# Antibody mutations at an acyl dehydratase interface

The target is an acyl dehydratase from Actinomycetes: MTAVPRLTVTQDNEFWFAAAREGRLEIQRCSDCGALRHPPGPACPKCRSFKWDTVESSRRGTLHSWTVIHHPKDPSFDYPLAVGLIDLEEGIRIVADIAGVEHDRLRIGMELEVGFAEHAHGEILPQLRLPGGGAA

The starting antibody Fv, numbered sequentially along each chain, is: VH: QVQLVQSGAEVKKPGASVKVSCKASGYTFTNGNINWVRQAPGQGLEWMGWINTKLGTTNYAQKVQGRVTMTADTSTSTAYMDLRSLRSDDTAVYYCARQKYYHDALLMDVWGQGTTVTVSS VL: DIVMTQTPLSLSVTPGQPASISCKSSQSLLNSAGFNYLYWYLQKPGQPPQLLIYKASERFSGVPDRFSGSGSGTDFTLKISRVEAEDVGIYYCMQDLQMPYTFGQGTKVEIK

Predicted complex (target, then binder):
Amino acid sequence: MTAVPRLTVTQDNEFWFAAAREGRLEIQRCSDCGALRHPPGPACPKCRSFKWDTVESSRRGTLHSWTVIHHPKDPSFDYPLAVGLIDLEEGIRIVADIAGVEHDRLRIGMELEVGFAEHAHGEILPQLRLPGGGAA
Amino acid sequence: QVQLVQSGAEVKKPGASVKVSCKASGYTFTNGNINWVRQAPGQGLEWMGWINTKLGTTNYAQKVQGRVTMTADTSTSTAYMDLRSLRSDDTAVYYCARQKYYHDALLMDVWGQGTTVTVSS
Amino acid sequence: DIVMTQTPLSLSVTPGQPASISCKSSQSLLNSAGFNYLYWYLQKPGQPPQLLIYKASERFSGVPDRFSGSGSGTDFTLKISRVEAEDVGIYYCMQDLQMPYTFGQGTKVEIK
Repeated sequence: MTAVPRLTVTQDNEFWFAAAREGRLEIQRCSDCGALRHPPGPACPKCRSFKWDTVESSRRGTLHSWTVIHHPKDPSFDYPLAVGLIDLEEGIRIVADIAGVEHDRLRIGMELEVGFAEHAHGEILPQLRLPGGGAA
Repeated sequence: QVQLVQSGAEVKKPGASVKVSCKASGYTFTNGNINWVRQAPGQGLEWMGWINTKLGTTNYAQKVQGRVTMTADTSTSTAYMDLRSLRSDDTAVYYCARQKYYHDALLMDVWGQGTTVTVSS
Repeated sequence: DIVMTQTPLSLSVTPGQPASISCKSSQSLLNSAGFNYLYWYLQKPGQPPQLLIYKASERFSGVPDRFSGSGSGTDFTLKISRVEAEDVGIYYCMQDLQMPYTFGQGTKVEIK
């Protein structure tokens, strides 16, 4: 492993990173039909409009699946690393690392919330936690 | 908890206008479109249009295009539907409904109680 | 405009017996993402409509499992496995694949 991959910020995903720095999870919404989408992209998957705004997520959801990575690939994380897919209440699925939960206690359908954690590059990213863990 | 409360019944003459209000509570008003749907006596449901409550942009059914204006006031969490040049066939119950995204669908999951508008000479 | 046609327009059902309502759209409601944008609503007497089914077959939160939706493309069915007194009202199918959003004519369900 030689270099840590840098996150690519675009016009379509800048809102995500900006919101995370302020402790909010924001989801892209088509302003012409109201459909939500993730990951961010220029066009609505329902109506193909290029017009969009955002909505703030409740940050609540349920664990869809996870994997545990034992071999370090990114020095900004501690290993073994649990990475999960969470189904948010808003009907969007996102990927984030899981913290504060013993890996053998993870289960499908487990309630989690999205918090925010600072990583080695100084970036603040979403992170899955047990409910009540507080984002602030 | 999520609730839409509409203004009271209206009786109007042909040619007049009506403005129906829909006050939202229990959720972030700018996070969901407000749809307007009407129902003439003994008839089915007819979609009239929606408003994006964050941006104020609208989409109207062609049948009412040119006679309807939908607005939203984010400071009071209230949507409005103004129907002009009323005709007797505009007699109906008018509903507002919140549109919420959920599992790849847009749901009209919460409806107001309805506002009866009667247009008679 | 997508025309939504329901049959029958009226049903009279003995309590505890099943009911079945058909909805046919003038064009396919299956979008490029593989979902049918078909909804079922119930309007009980004196009440606004309430959502029962979305994506043709998914029950909305709090809807009893005696309600089930099926079908794809242009042909859809709502079934009530055992009709109860509280199920009386008018049932509407609706599409939001494209604007204007359109409803079926309604199917009135009564207890005999």

All structures and binding effects here are computed by a model, not measured.

## The aromatic residues of CDR-H3

Trial 1. Heavy-chain Tyr101 rests against target Ala35, Leu36, Gly91 and Ile92. What happens when Y101F removes its hydroxyl?

Result: The variant ranks lower than the starting design, which remains the parent, the design on which the next mutation is made. The model cannot place the variant reliably. Since the ring is retained, the hydroxyl probably contributes, although no hydrogen bond to the target accounts for this.

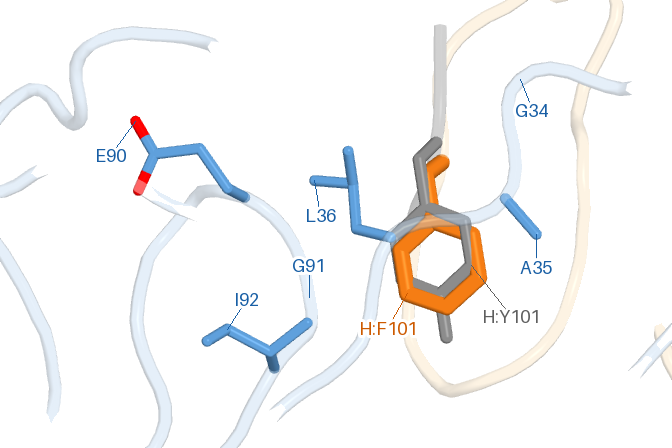
Heavy-chain Y101F, with the old side chain in gray, the new one in orange and target residues, including Ala35, Leu36, Gly91 and Ile92, in blue. Dashes in these pictures mark polar contacts in a single prediction; the text goes by what most predictions agree on, which may be fewer bonds.

Trial 2. Heavy-chain Tyr102 only grazes target Glu89 and Glu90. How does the larger ring system of Y102W fare?

Result: Predicted binding is stronger, and Y102W is carried forward. Trp102 lies against target Glu90 and Gly91, suggesting that the broad indole reaches a loop that tyrosine only skims. Elsewhere in the heavy chain, Gln99 gains a hydrogen bond to the backbone of target Cys33, Leu106 gains packing against that cysteine, and His103 forms a backbone-to-backbone hydrogen bond with target Gly91.

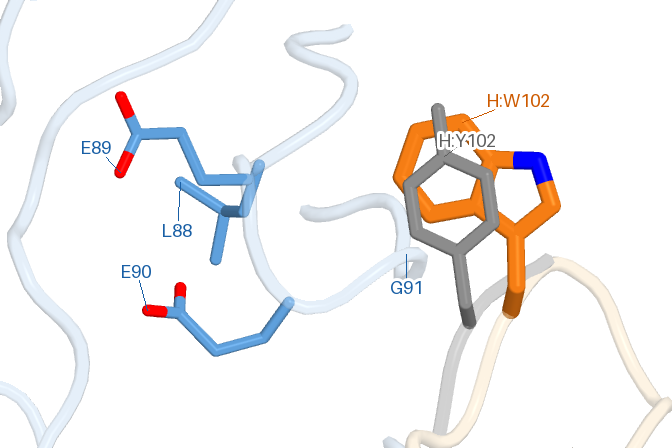
Heavy-chain Y102W beside target Leu88, Glu89, Glu90 and Gly91.

## Across the heavy-chain loops

Trial 3. In CDR-H2, heavy-chain Lys54 hydrogen-bonds to both the backbone and the side chain of target Thr54. What does K54T do?

Result: Predicted affinity is far lower, with no dependable binding arrangement, so the parent keeps its lysine. Threonine can also donate a hydrogen bond, but it is probably too short to reach the same partners, and it lacks lysine's positive charge near target Asp53.

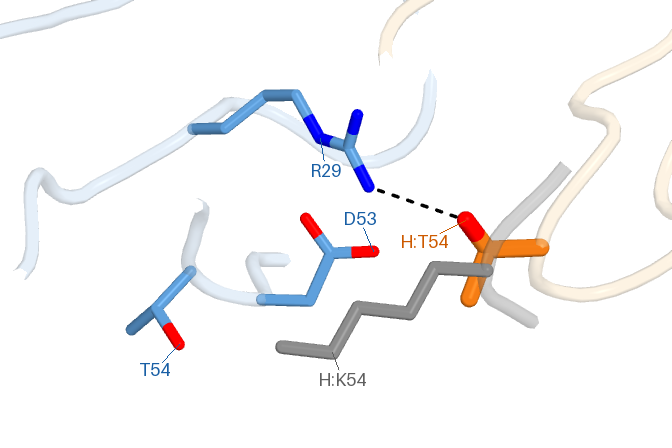
Heavy-chain K54T with target Arg29, Asp53 and Thr54.

Trial 4. Heavy-chain Leu106, in CDR-H3, nestles against target Cys33, Gly34, Ala35 and Lys46. How does L106Y compare?

Result: It ranks far lower and is dropped. The modelled complex is uncertain, but a plausible explanation is crowding: leucine fits close to a loop of small residues, where a long, rigid ring may have no room.

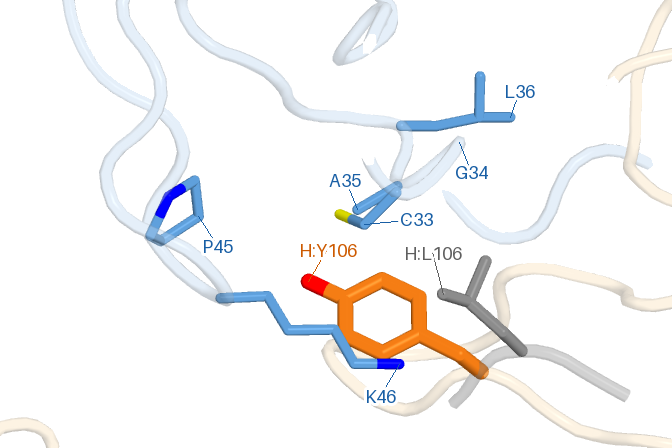
Heavy-chain L106Y near target Cys33, Gly34, Ala35 and Lys46.

Trial 5. In CDR-H1, heavy-chain Asn31 touches target Val55 and hydrogen-bonds to the backbone of target Glu56, while its own backbone bonds to target Arg29. What follows from N31R?

Result: Predicted binding is much weaker, and the parent is unchanged. No convincing placement emerges. Arginine may be too long to reproduce asparagine's close hydrogen bond, and it could bring a positive charge near target Arg29.

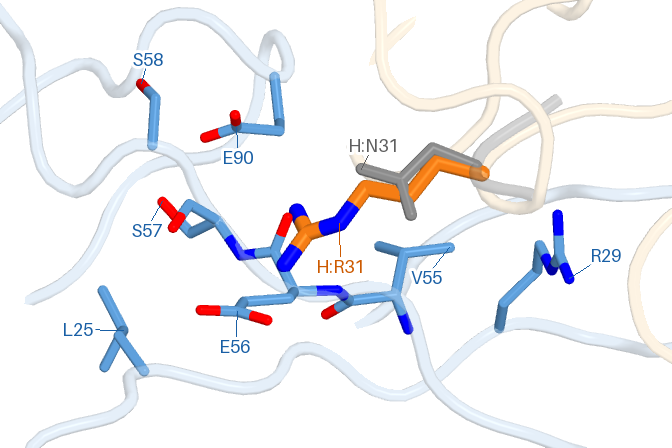
Heavy-chain N31R laid onto the parent's pose, with target Arg29, Val55 and Glu56.

## Along CDR-H3

Trial 6. Heavy-chain His103 contacts target Asp87 and Gly91 and shares a backbone-to-backbone hydrogen bond with the latter. What is the effect of H103E?

Result: The mutation lowers predicted affinity and is not kept. Glu103 only brushes target Gly91, and heavy-chain Gln99 loses its bond to target Cys33. Repulsion between the new carboxylate and target Asp87 may push the loop away.

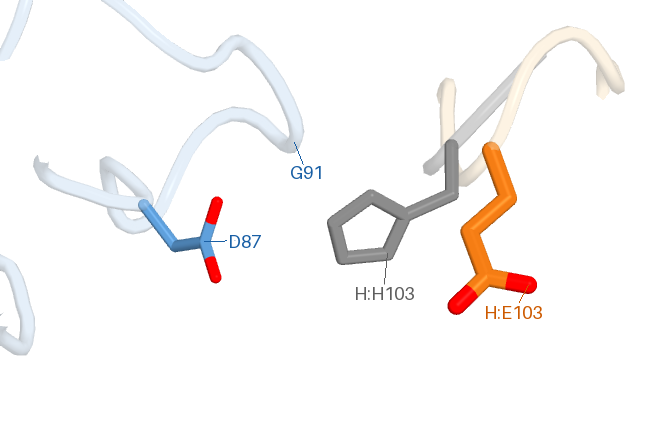
Heavy-chain H103E next to target Asp87 and Gly91.

Trial 7. Heavy-chain Trp102 lies against target Glu90 and Gly91. Where does W102M, with its flexible hydrophobic side chain, rank?

Result: It ranks far below the parent, so Trp102 stays. The model does not settle on a bound position. Taken with the tyrosine comparison, this suggests that the site favors a broad, flat ring and that hydrophobicity alone is insufficient.

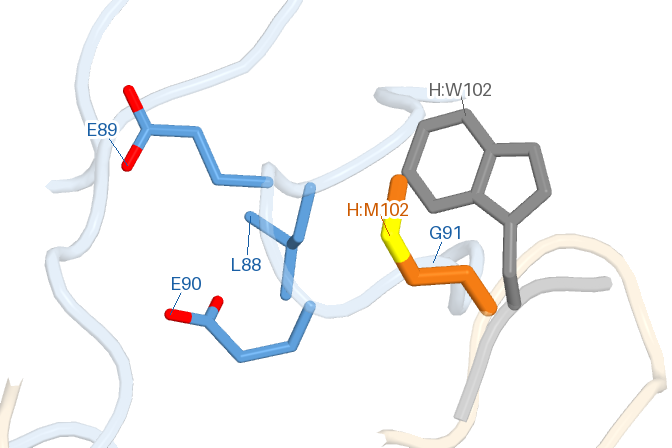
Heavy-chain W102M superimposed on the parent's pose, beside target Leu88 through Gly91.

Trial 8. Heavy-chain Gln99 hydrogen-bonds to the backbone of target Cys33. What happens when Q99N keeps the amide but shortens the side chain by one carbon?

Result: Predicted binding weakens sharply, and Gln99 is retained. The variant's contacts are unresolved. Hydrogen bonds tolerate little change in distance, so the shorter amide probably falls short of the target backbone.

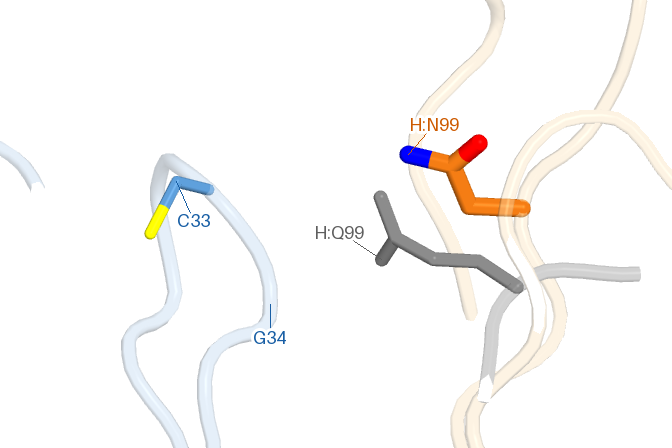
Heavy-chain Q99N with target Cys33 and Gly34.

Trial 9. Heavy-chain Tyr101 spans target Ala35, Leu36, Gly91 and Ile92. How does Y101T, which offers a hydroxyl without a ring, perform?

Result: The variant ranks far lower and is set aside. Thr101 touches target Leu36 and hydrogen-bonds to its backbone but gives up the other packing. Also lost are the bonds from heavy-chain Asn31 to target Arg29 and from heavy-chain Lys54 to the target Thr54 side chain, along with heavy-chain Leu106's contact with target Gly34. The new hydrogen bond apparently cannot replace a ring that bridges separate stretches of the target.

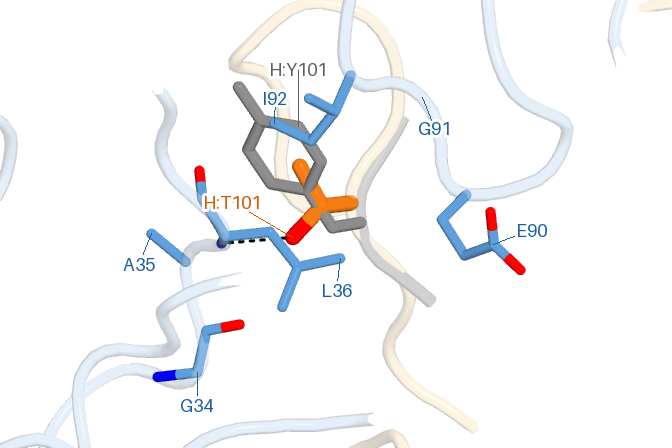
Heavy-chain Y101T among target Ala35, Leu36, Gly91 and Ile92.

## The light chain at target Lys46

Trial 10. In CDR-L3, light-chain Asp96 forms a salt bridge with target Lys46 and also hydrogen-bonds to it through its own backbone. What does D96K change?

Result: Predicted affinity falls steeply, leaving the parent as it is. The model offers no trustworthy geometry, but the likely cause is that an attractive charge pair becomes a repulsive pair of lysines.

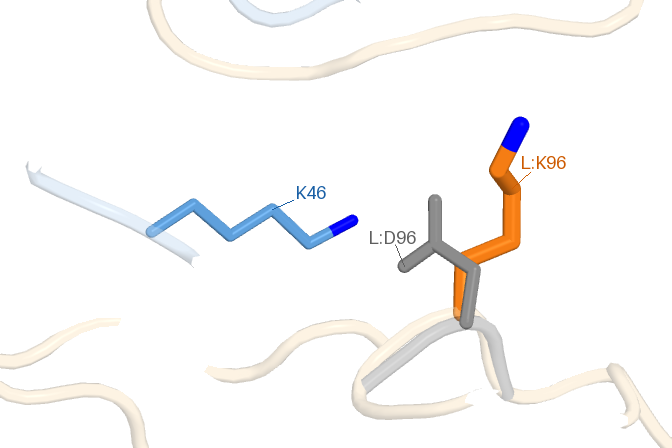
Light-chain D96K laid onto the parent's pose, near target Lys46.

Trial 11. Light-chain Tyr37, in CDR-L1, leans on the same target Lys46. How does Y37V fare?

Result: Much weaker binding is predicted, without a well-defined complex, and Tyr37 stays. An aromatic face can lie along a lysine's hydrocarbon stem and interact favorably with its charge. Short, branched valine probably supplies neither interaction here.

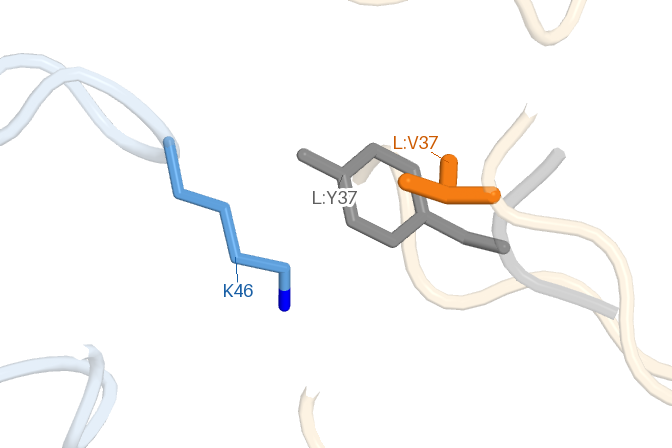
Light-chain Y37V beside target Lys46.

## CDR-H2 and CDR-H3

Trial 12. Heavy-chain Asn52 hydrogen-bonds to target Asp53. What comes of N52L, a nonpolar replacement of similar size?

Result: It ranks far lower and is not carried forward. Leu52 sits against target Arg29 and Ser31, with no hydrogen bond to Asp53. Heavy-chain Trp50 and Trp102 gain contact with target Cys33 and Glu89, respectively, while heavy-chain Gln99 and Leu106 lose theirs with target Cys33. The added packing seems a poor exchange for hydrogen bonding on this polar patch.

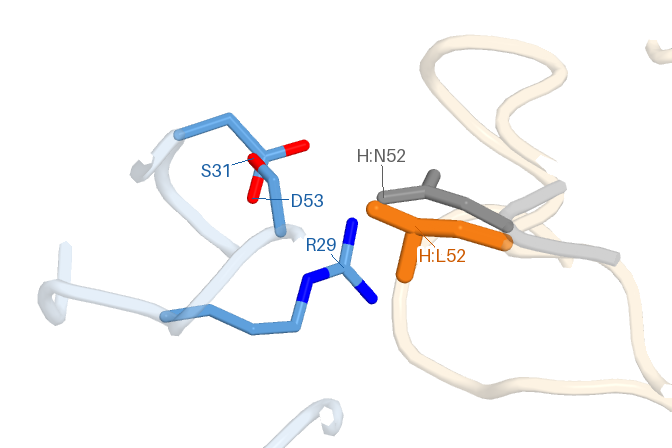
Heavy-chain N52L with target Arg29, Ser31 and Asp53.

Trial 13. Heavy-chain Tyr101 still covers target Ala35, Leu36, Gly91 and Ile92. What if Y101H puts a smaller, polar ring there?

Result: Predicted affinity is much lower, and the parent keeps tyrosine. The variant's placement is uncertain. Histidine is aromatic, but it may be too small and too polar for this largely nonpolar surface.

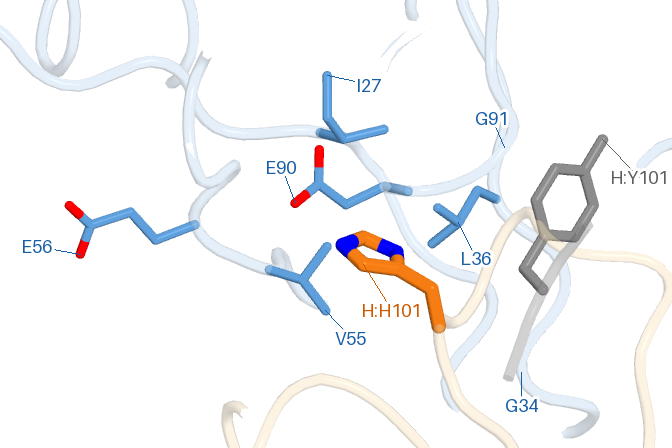
Heavy-chain Y101H overlaid on the parent's pose, with target Gly34, Leu36, Glu90 and Gly91.

## The light-chain periphery and CDR-H3

Trial 14. Light-chain Ser32, in CDR-L1, makes no consistent contact with the target. What is the effect of S32D?

Result: The variant ranks higher and becomes the parent. The new aspartate forms a salt bridge with target Arg48. That pairing appears to outweigh the loss of hydrogen bonds from heavy-chain Asn31 to the target Glu56 backbone and from heavy-chain Lys54 to the target Thr54 side chain.

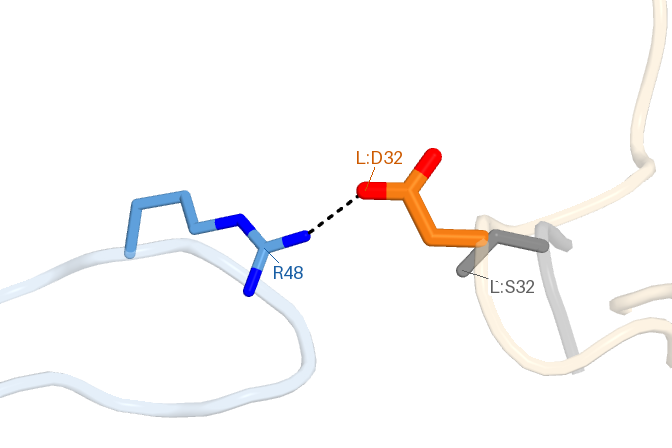
Light-chain S32D next to target Arg48.

Trial 15. In this parent, heavy-chain Tyr101 again meets target Ala35, Leu36, Gly91 and Ile92. How does the amide of Y101N compare?

Result: Predicted binding is far weaker, and the mutation is discarded. The model finds no reliable fit. Every replacement tried here ranks below tyrosine, with phenylalanine costing the least, which suggests that the large ring matters most and the hydroxyl adds to it.

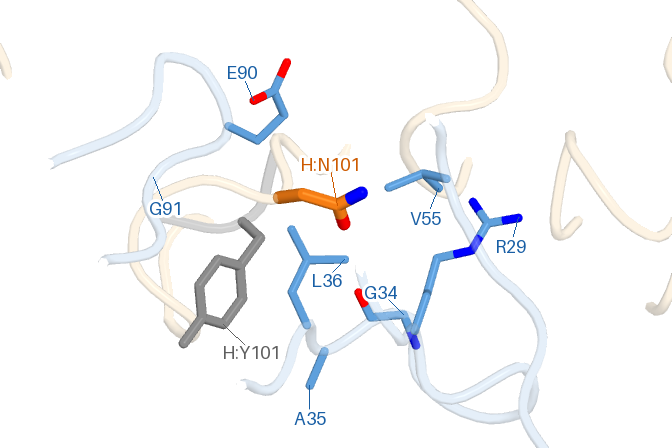
Heavy-chain Y101N placed onto the parent's pose, near target Gly34, Ala35, Leu36 and Gly91.

Trial 16. Light-chain Met99, in CDR-L3, makes only glancing contact with target Asp32. What does M99F do?

Result: Predicted affinity is higher, and M99F is kept. Phe99 has equally little contact with target Asp32, so its own contacts do not explain the gain. Heavy-chain Asn31 regains its bond to the target Glu56 backbone, and heavy-chain Trp50 and Lys54 gain packing against target Cys33 and Asp53, respectively, while heavy-chain Leu106 leaves target Ala35. The ring may act indirectly by settling neighboring loops.

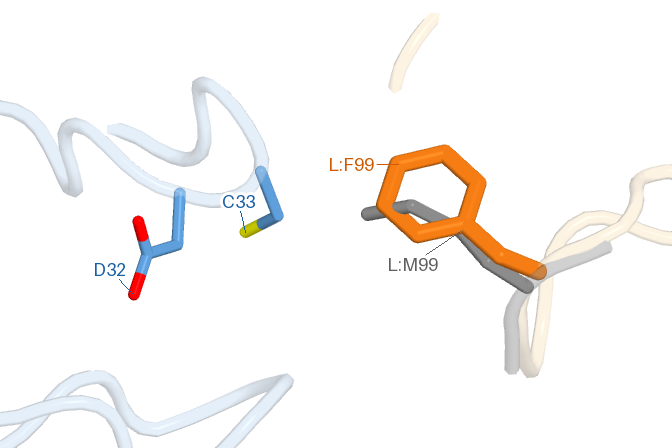
Light-chain M99F with target Asp32 and Cys33.

## The whole interface

The best design combines heavy-chain Y102W with light-chain S32D and M99F. It ranks far higher than the starting design, and its interface is predicted with confidence.

Its sequence is: VH: QVQLVQSGAEVKKPGASVKVSCKASGYTFTNGNINWVRQAPGQGLEWMGWINTKLGTTNYAQKVQGRVTMTADTSTSTAYMDLRSLRSDDTAVYYCARQKYWHDALLMDVWGQGTTVTVSS VL: DIVMTQTPLSLSVTPGQPASISCKSSQSLLNDAGFNYLYWYLQKPGQPPQLLIYKASERFSGVPDRFSGSGSGTDFTLKISRVEAEDVGIYYCMQDLQFPYTFGQGTKVEIK

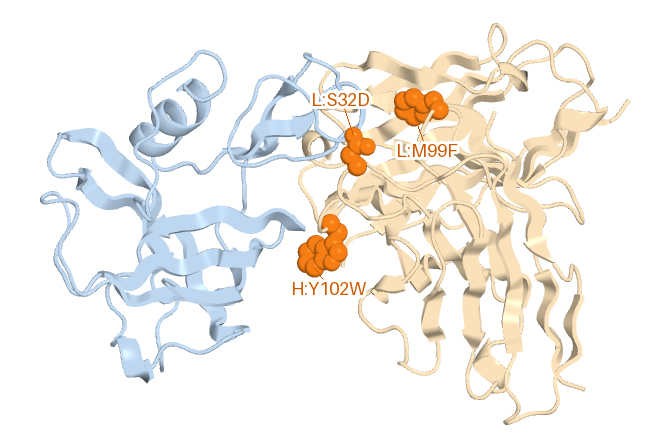
The final complex, with the target in pale blue, the binder in pale orange and the side chains of heavy-chain Y102W and light-chain S32D and M99F as orange spheres.

In CDR-H3, the predictions favor large aromatic side chains. Heavy-chain Tyr101 bridges target Ala35, Leu36, Gly91 and Ile92, and heavy-chain Trp102 lies against target Gly91. They also favor histidine at heavy-chain 103, beside target Asp87, and a compact leucine at heavy-chain 106, against target Cys33, Gly34 and Lys46.

Around this core, they favor polar side chains of suitable length. In the final model, heavy-chain Asn31, Asn52, Lys54 and Gln99 hydrogen-bond to the target backbone at Glu56, Ser31, Thr54 and Cys33, respectively. Heavy-chain Asn52 has thus changed partner from target Asp53.

On the light chain, the preferred residues complement the target's positive charges: Asp32 pairs with target Arg48, while Tyr37 and Asp96 meet target Lys46, although light-chain Asp96 retains only its backbone hydrogen bond in the final model. Phenylalanine is favored over methionine at light-chain 99, perhaps for indirect support.

The predictions argue against shrinking the aromatic contacts, shortening or removing the hydrogen-bonding groups, putting a bulky ring at heavy-chain 106, and placing like charges near target Arg29, Lys46 or Asp87.